The surface covered by the binder lay on bL21, a protein of the bacterial large ribosomal subunit. It consisted mostly of β-strands, which presented aliphatic side chains and a tyrosine alongside polar and charged groups, together with the adjoining loops. The binder was a helical minibinder of 88 residues. Every structure and every effect on binding described here was predicted by computation, and none was measured.

Target sequence: MATYAIVRDGGKQYRVTVGETLELDRVGIESGKKLTLSEVLLVGEGDSVKVGKPLVSGASVEVESLGEVKGDKLFPFFYRPKKNSSRRKKGHRQHYTRVKVTAVKG

Starting binder sequence: SRRARRRLRRAIRKSYQIGRQALARFPSIDDILLLMKVVLELFAKKISRSDGRRFLRIGNDFLRRAARDPENIYRYHEEAFRRMRGLL

The starting design met this surface with its first two helices and the loop between them. Each step made one edit to the parent sequence, meaning the best design up to that point.

The first step, S50R, changed a serine in helix 3 that had no steady contact with the target. Predicted binding was essentially unchanged, and the edit was not kept. The arginine found no lasting partner either, presumably because the position lay too far from the interface.

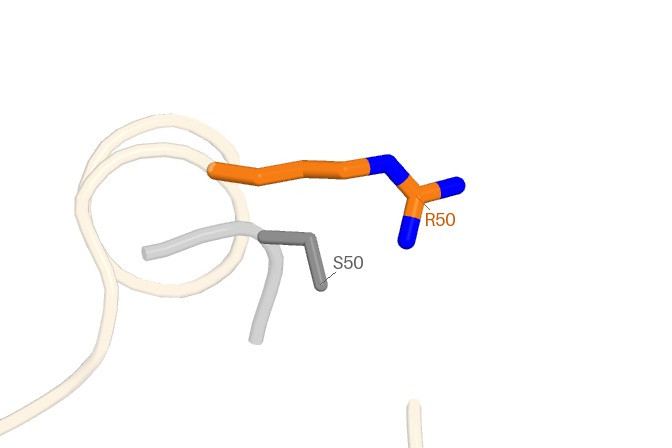
The S50R site, with no target residue near enough to draw; close-ups show the old side chain in gray, the new one in orange and any target residues in blue. These views use one predicted model apiece and draw its polar contacts as dashes; the discussion ignores those that don't recur across predictions.

In helix 1, Q21Y replaced a glutamine that rested against target V51. The edit was predicted to impair binding and was set aside. The variant could not be placed reliably on the target, so there were no new contacts to interpret. A rigid aromatic ring may have been harder to accommodate than the flexible glutamine.

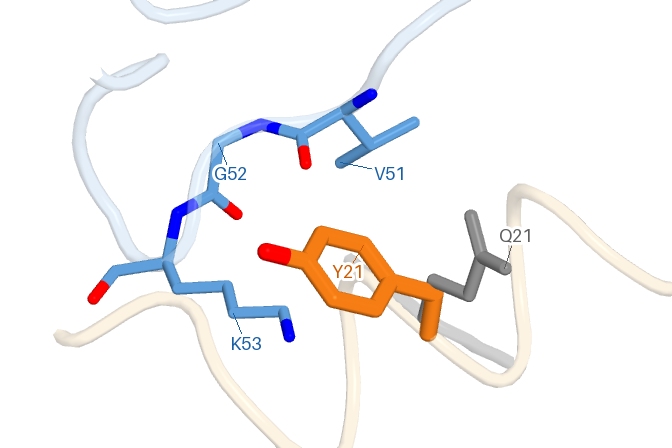
Q21Y laid onto the pose of the parent sequence, with target V51, G52 and K53.

L42E put an acidic side chain in helix 2, in place of a leucine that packed against target Y4. It was predicted to improve binding greatly, and the variant became the parent sequence. The glutamate still lay against Y4, while binder V38 gained contact with the same tyrosine and binder F43 with target D47 and V49. Glutamate probably suited the site because its methylene groups could cover the ring while its charge complemented the nearby target R15, although no salt bridge was seen at this step.

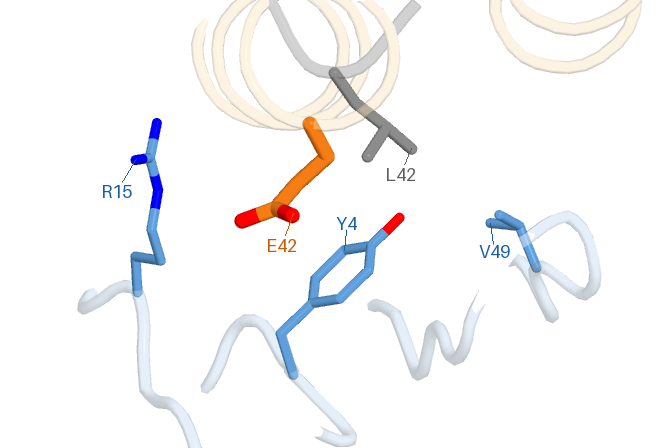
L42E among target Y4, R15 and V49.

At the same position, E42G removed the side chain that leaned on target Y4. This was predicted to impair binding severely, so the glutamate stayed. No dependable bound arrangement emerged for the variant. Glycine offers neither packing surface nor charge and tends to destabilize helices, and any of these could have contributed.

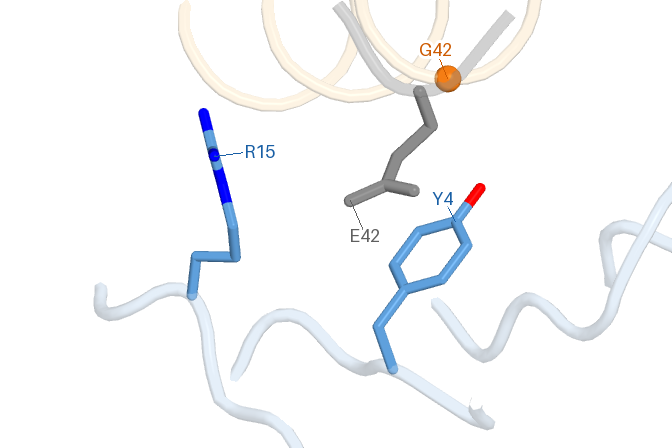
E42G beside target Y4 and R15.

The next step, F26H, altered the binder's loop, where phenylalanine touched target L41, V51, G52 and P54. It made little difference to predicted binding, and the parent sequence stood. Histidine retained L41 and P54, lost V51 and formed a hydrogen bond to the G52 backbone. Binder R25 also gained contact with target G52, and binder L35 with target L41. These additions may have offset the lost hydrophobic packing.

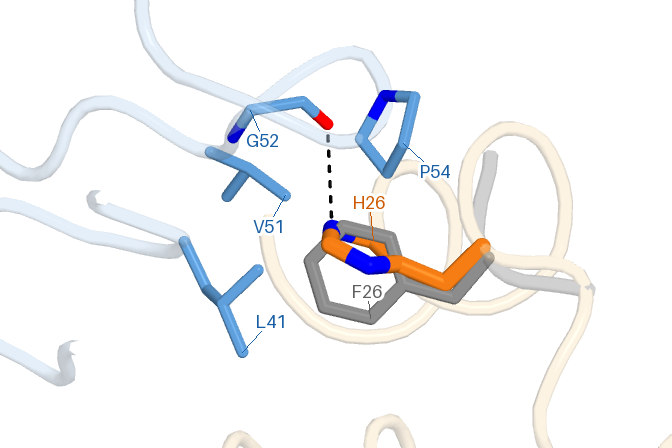
F26H with target L41, V51, G52 and P54.

F43A shortened a helix 2 residue whose ring lay against target D47 and V49. The prediction was that it impaired binding, and phenylalanine was retained. Alanine made no persistent contact. Binder R10 and K46 also lost their packing on target D47 and G46, respectively, though binder K14 gained a hydrogen bond to the D47 backbone. The ring therefore seemed to help seat this target loop against the binder.

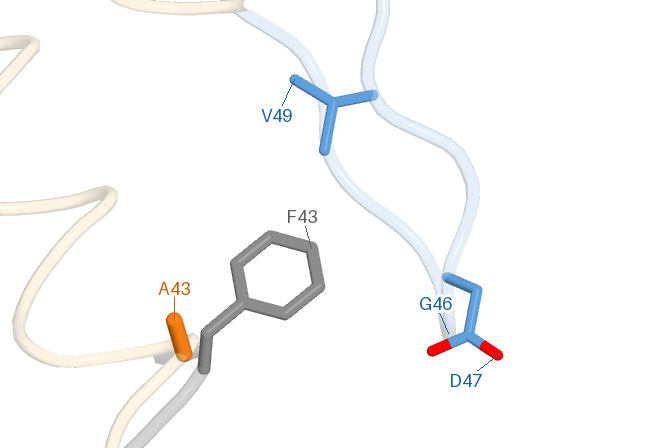
F43A opposite target G46, D47 and V49.

With R25Q, helix 1 gave up an arginine that hydrogen-bonded to the backbone of target V51 and lay against target K53, close to its like charge. Binding was predicted to stay about the same, and the edit was not carried forward. Glutamine bonded to the backbones of both V51 and G52 and still touched K53. The charge repulsion had apparently cost little, and either side chain could supply a donor to the backbone.

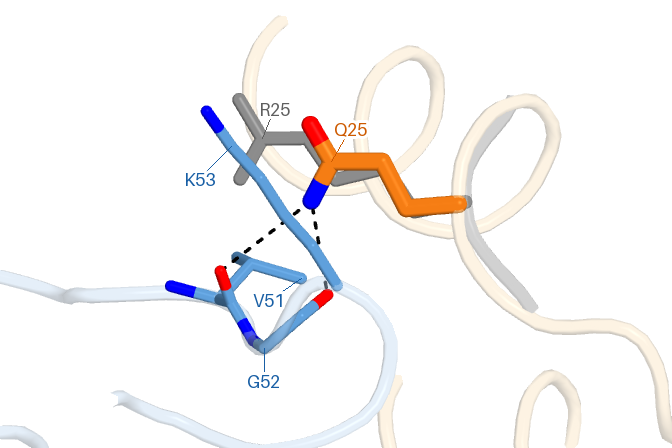
R25Q alongside target V51, G52 and K53.

Earlier in that helix, R10V replaced an arginine that packed against target D47 and formed a salt bridge with it. The edit was predicted neither to improve nor to impair binding appreciably, and arginine remained. Valine only grazed D47, while binder I18 gained contact with target V51. The salt bridge thus appeared dispensable, perhaps because binder K46 also paired with that aspartate.

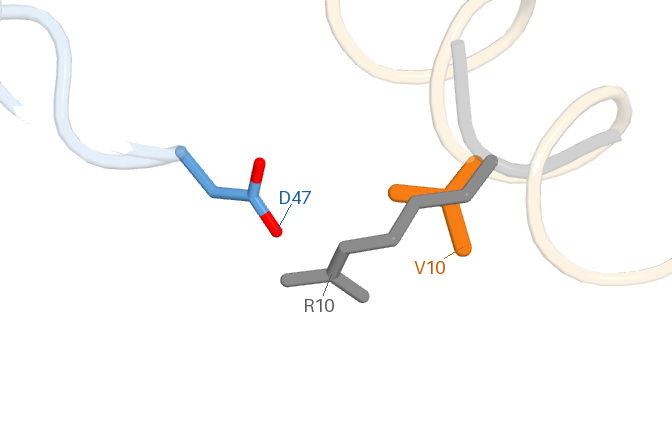
R10V and target D47.

K46T exchanged that helix 2 lysine, which also packed against target G46 and hydrogen-bonded to its backbone. The substitution was predicted to improve binding, and it joined L42E in the parent sequence. Threonine kept only the packing on G46, but binder K14 now engaged target D47 through packing, a salt bridge and a backbone hydrogen bond. Binder Q21 lost its contact with target V51. Removing one of several positive side chains around D47 may have let the others settle more favorably, although the contacts did not establish the cause.

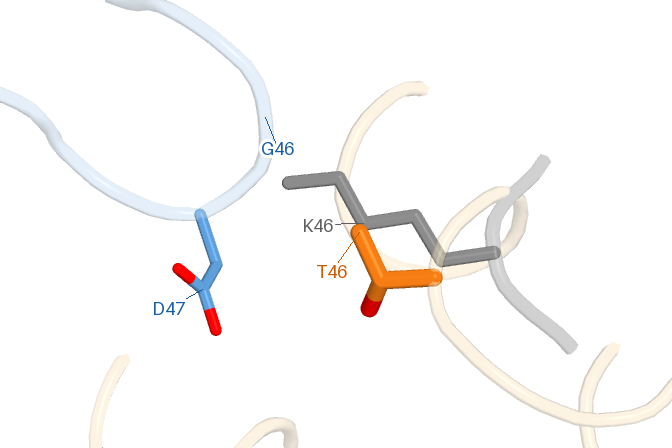
K46T next to target G46 and D47.

A22I enlarged a helix 1 alanine that had no consistent contact with the target. Predicted binding held level, and the edit was not adopted. Isoleucine reached target V51, as did binder Q21, and binder L35 touched target L41. In exchange, binder K14 lost its hydrogen bond to target D47, binder D31 its packing on target Q13, and binder L34 its contact with target I6. The added bulk seemed to redistribute contacts without a net benefit.

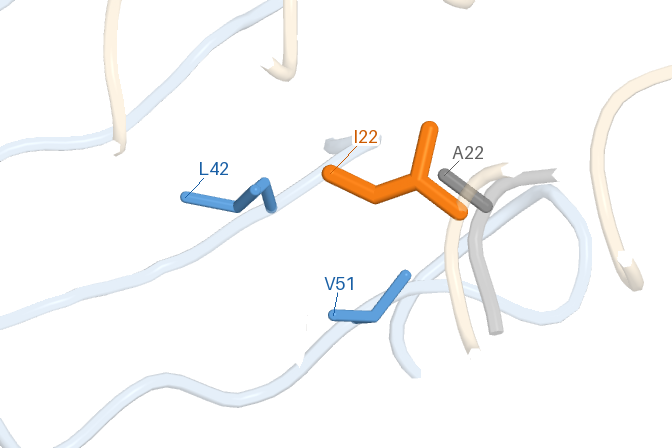
A22I with target L42 and V51.

Back in the binder's loop, F26M replaced the ring that then rested on target L41, V51 and P54. No clear change in binding was predicted, and phenylalanine stayed. Methionine packed against target L41, G52 and P54, and binder Q21 regained target V51. Taken with the histidine variant, this suggested that the site accepted various fairly large side chains able to span L41 and P54.

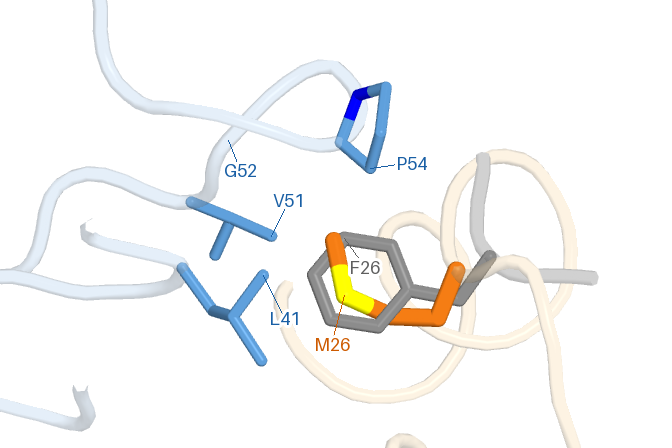
F26M among target L41, V51, G52 and P54.

F43Q introduced a polar amide where the binder's phenylalanine now covered target G46, D47 and V49. It was predicted to impair binding markedly and was rejected. Glutamine held no steady contact, and binder T46 came away from target G46. Since neither alanine nor the longer glutamine had substituted for it, the broad nonpolar face of the ring was probably what mattered.

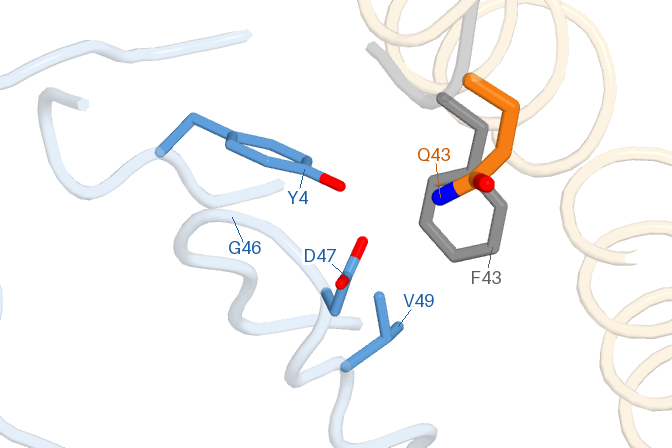
F43Q with target Y4, G46, D47 and V49.

Nearer the start of helix 2, L34F changed a leucine that touched target I6 and Q13. This edit was predicted to improve binding and was added to the parent sequence. Phenylalanine preserved both contacts and extended to target Y14 and R15, while binder Q21 again met target V51. The larger, flatter side chain likely covered more of the strand, including the nonpolar stems of its polar residues.

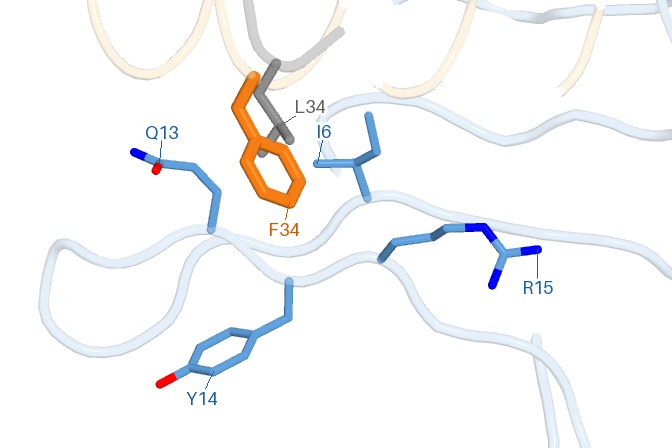
L34F against target I6, Q13, Y14 and R15.

R25N revisited the helix 1 arginine, which at this point hydrogen-bonded to the backbones of target V51 and G52 and lay against the positively charged target K53. The effect on predicted binding was negligible, leaving the parent sequence as it was. Asparagine kept the bond to G52 and packed against G52 and K53. As with glutamine, a neutral hydrogen-bond donor seemed sufficient, and relieving the like-charge pairing brought no evident advantage.

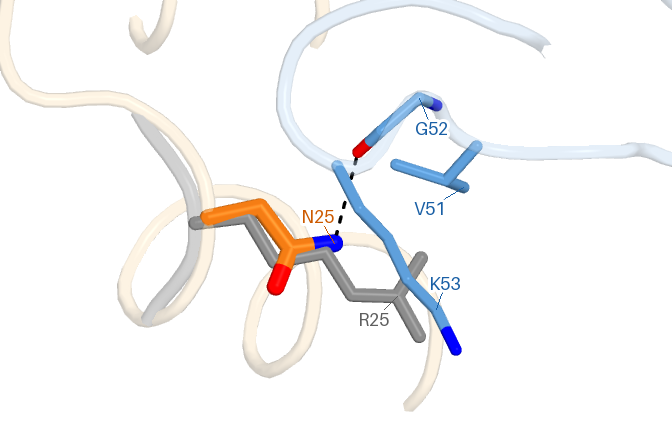
R25N beside target V51, G52 and K53.

T46W placed a bulky indole where the binder's threonine touched only target G46. The variant was predicted to bind about as well as the parent sequence, which kept its threonine. Tryptophan reached target M1, G46 and D47, but binder K14 lost its salt bridge to D47 and binder F34 its contact with target R15. Gains and losses may have cancelled. The result also suggested that the earlier benefit here owed more to removing lysine than to small size or to the K14 salt bridge alone.

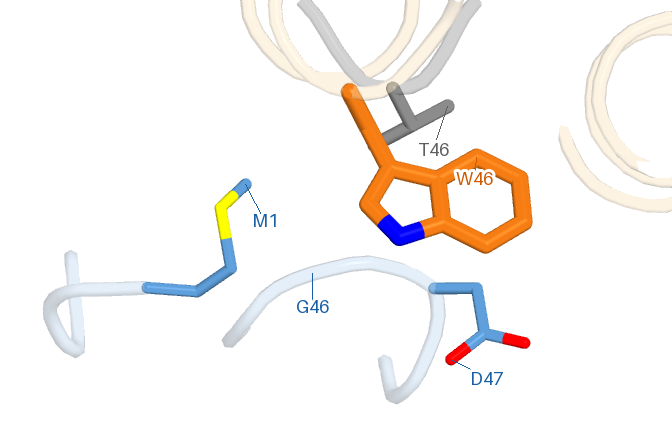
T46W with target M1, G46 and D47.

In the middle of helix 2, V38W replaced a valine that sat against target Y4, I6 and R15. Binding was predicted to be impaired, and the edit was dropped. Tryptophan touched I6 and R15 but no longer Y4. Further away, binder K14 lost its salt bridge to target D47 and binder T46 its contact with target G46. The indole was probably too large for this central site and shifted the binder on the target.

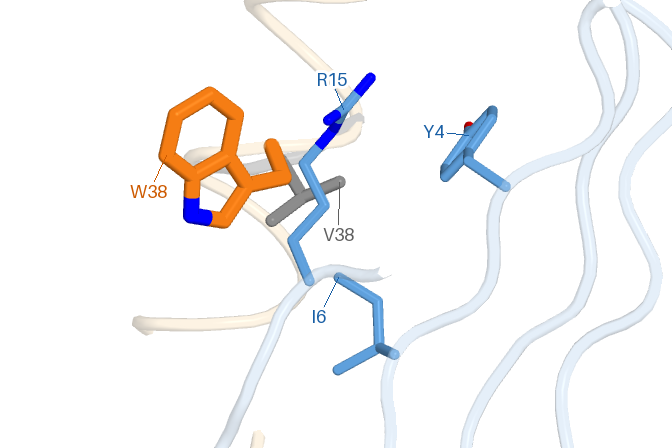
V38W opposite target Y4, I6 and R15.

The best design overall carried L42E+K46T+L34F. Together these edits were predicted to improve binding greatly over the starting design, and the interface was modelled with confidence. In this complex binder E42 formed a salt bridge with target R15, in keeping with the proposed role of its charge.

Final binder sequence: SRRARRRLRRAIRKSYQIGRQALARFPSIDDILFLMKVVLEEFAKTISRSDGRRFLRIGNDFLRRAARDPENIYRYHEEAFRRMRGLL

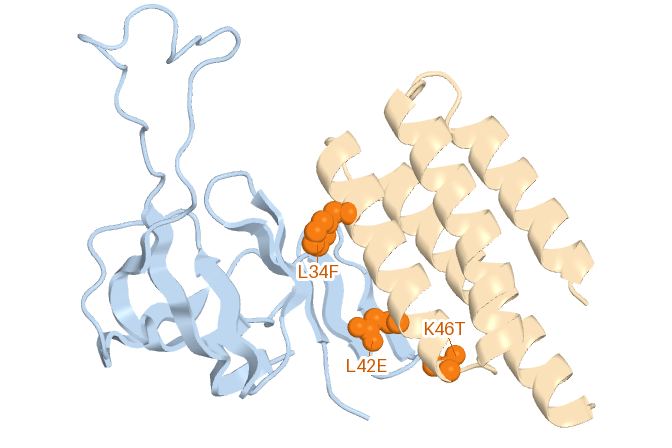
The whole final complex, with the target in pale blue, the binder in pale orange and the side chains changed by L42E+K46T+L34F as orange spheres.

The predictions favored a binder whose second helix fitted closely against the strands of bL21. They preferred phenylalanine to leucine at binder position 34, over target I6 and Q13 to R15, and a compact valine at 38, among target Y4, I6 and R15. At 42 they favored glutamate, able both to pack on target Y4 and to pair with R15, and at 43 a phenylalanine against target D47 and V49. At 46, facing the target loop, uncharged threonine or tryptophan served better than lysine. Binder I18 and L35 supplied further hydrophobic packing and binder D31 a salt bridge to target R8, but these were never varied.

The region around target V51 to P54 was more permissive, accepting arginine, glutamine or asparagine as a hydrogen-bond partner at binder position 25, and phenylalanine, histidine or methionine at 26. The edits at binder positions 10, 22 and 50 made little predicted difference. What the predictions disfavored was a large aromatic at 21 or 38, the loss of the side chain at 42, and a small or polar residue in place of the ring at 43.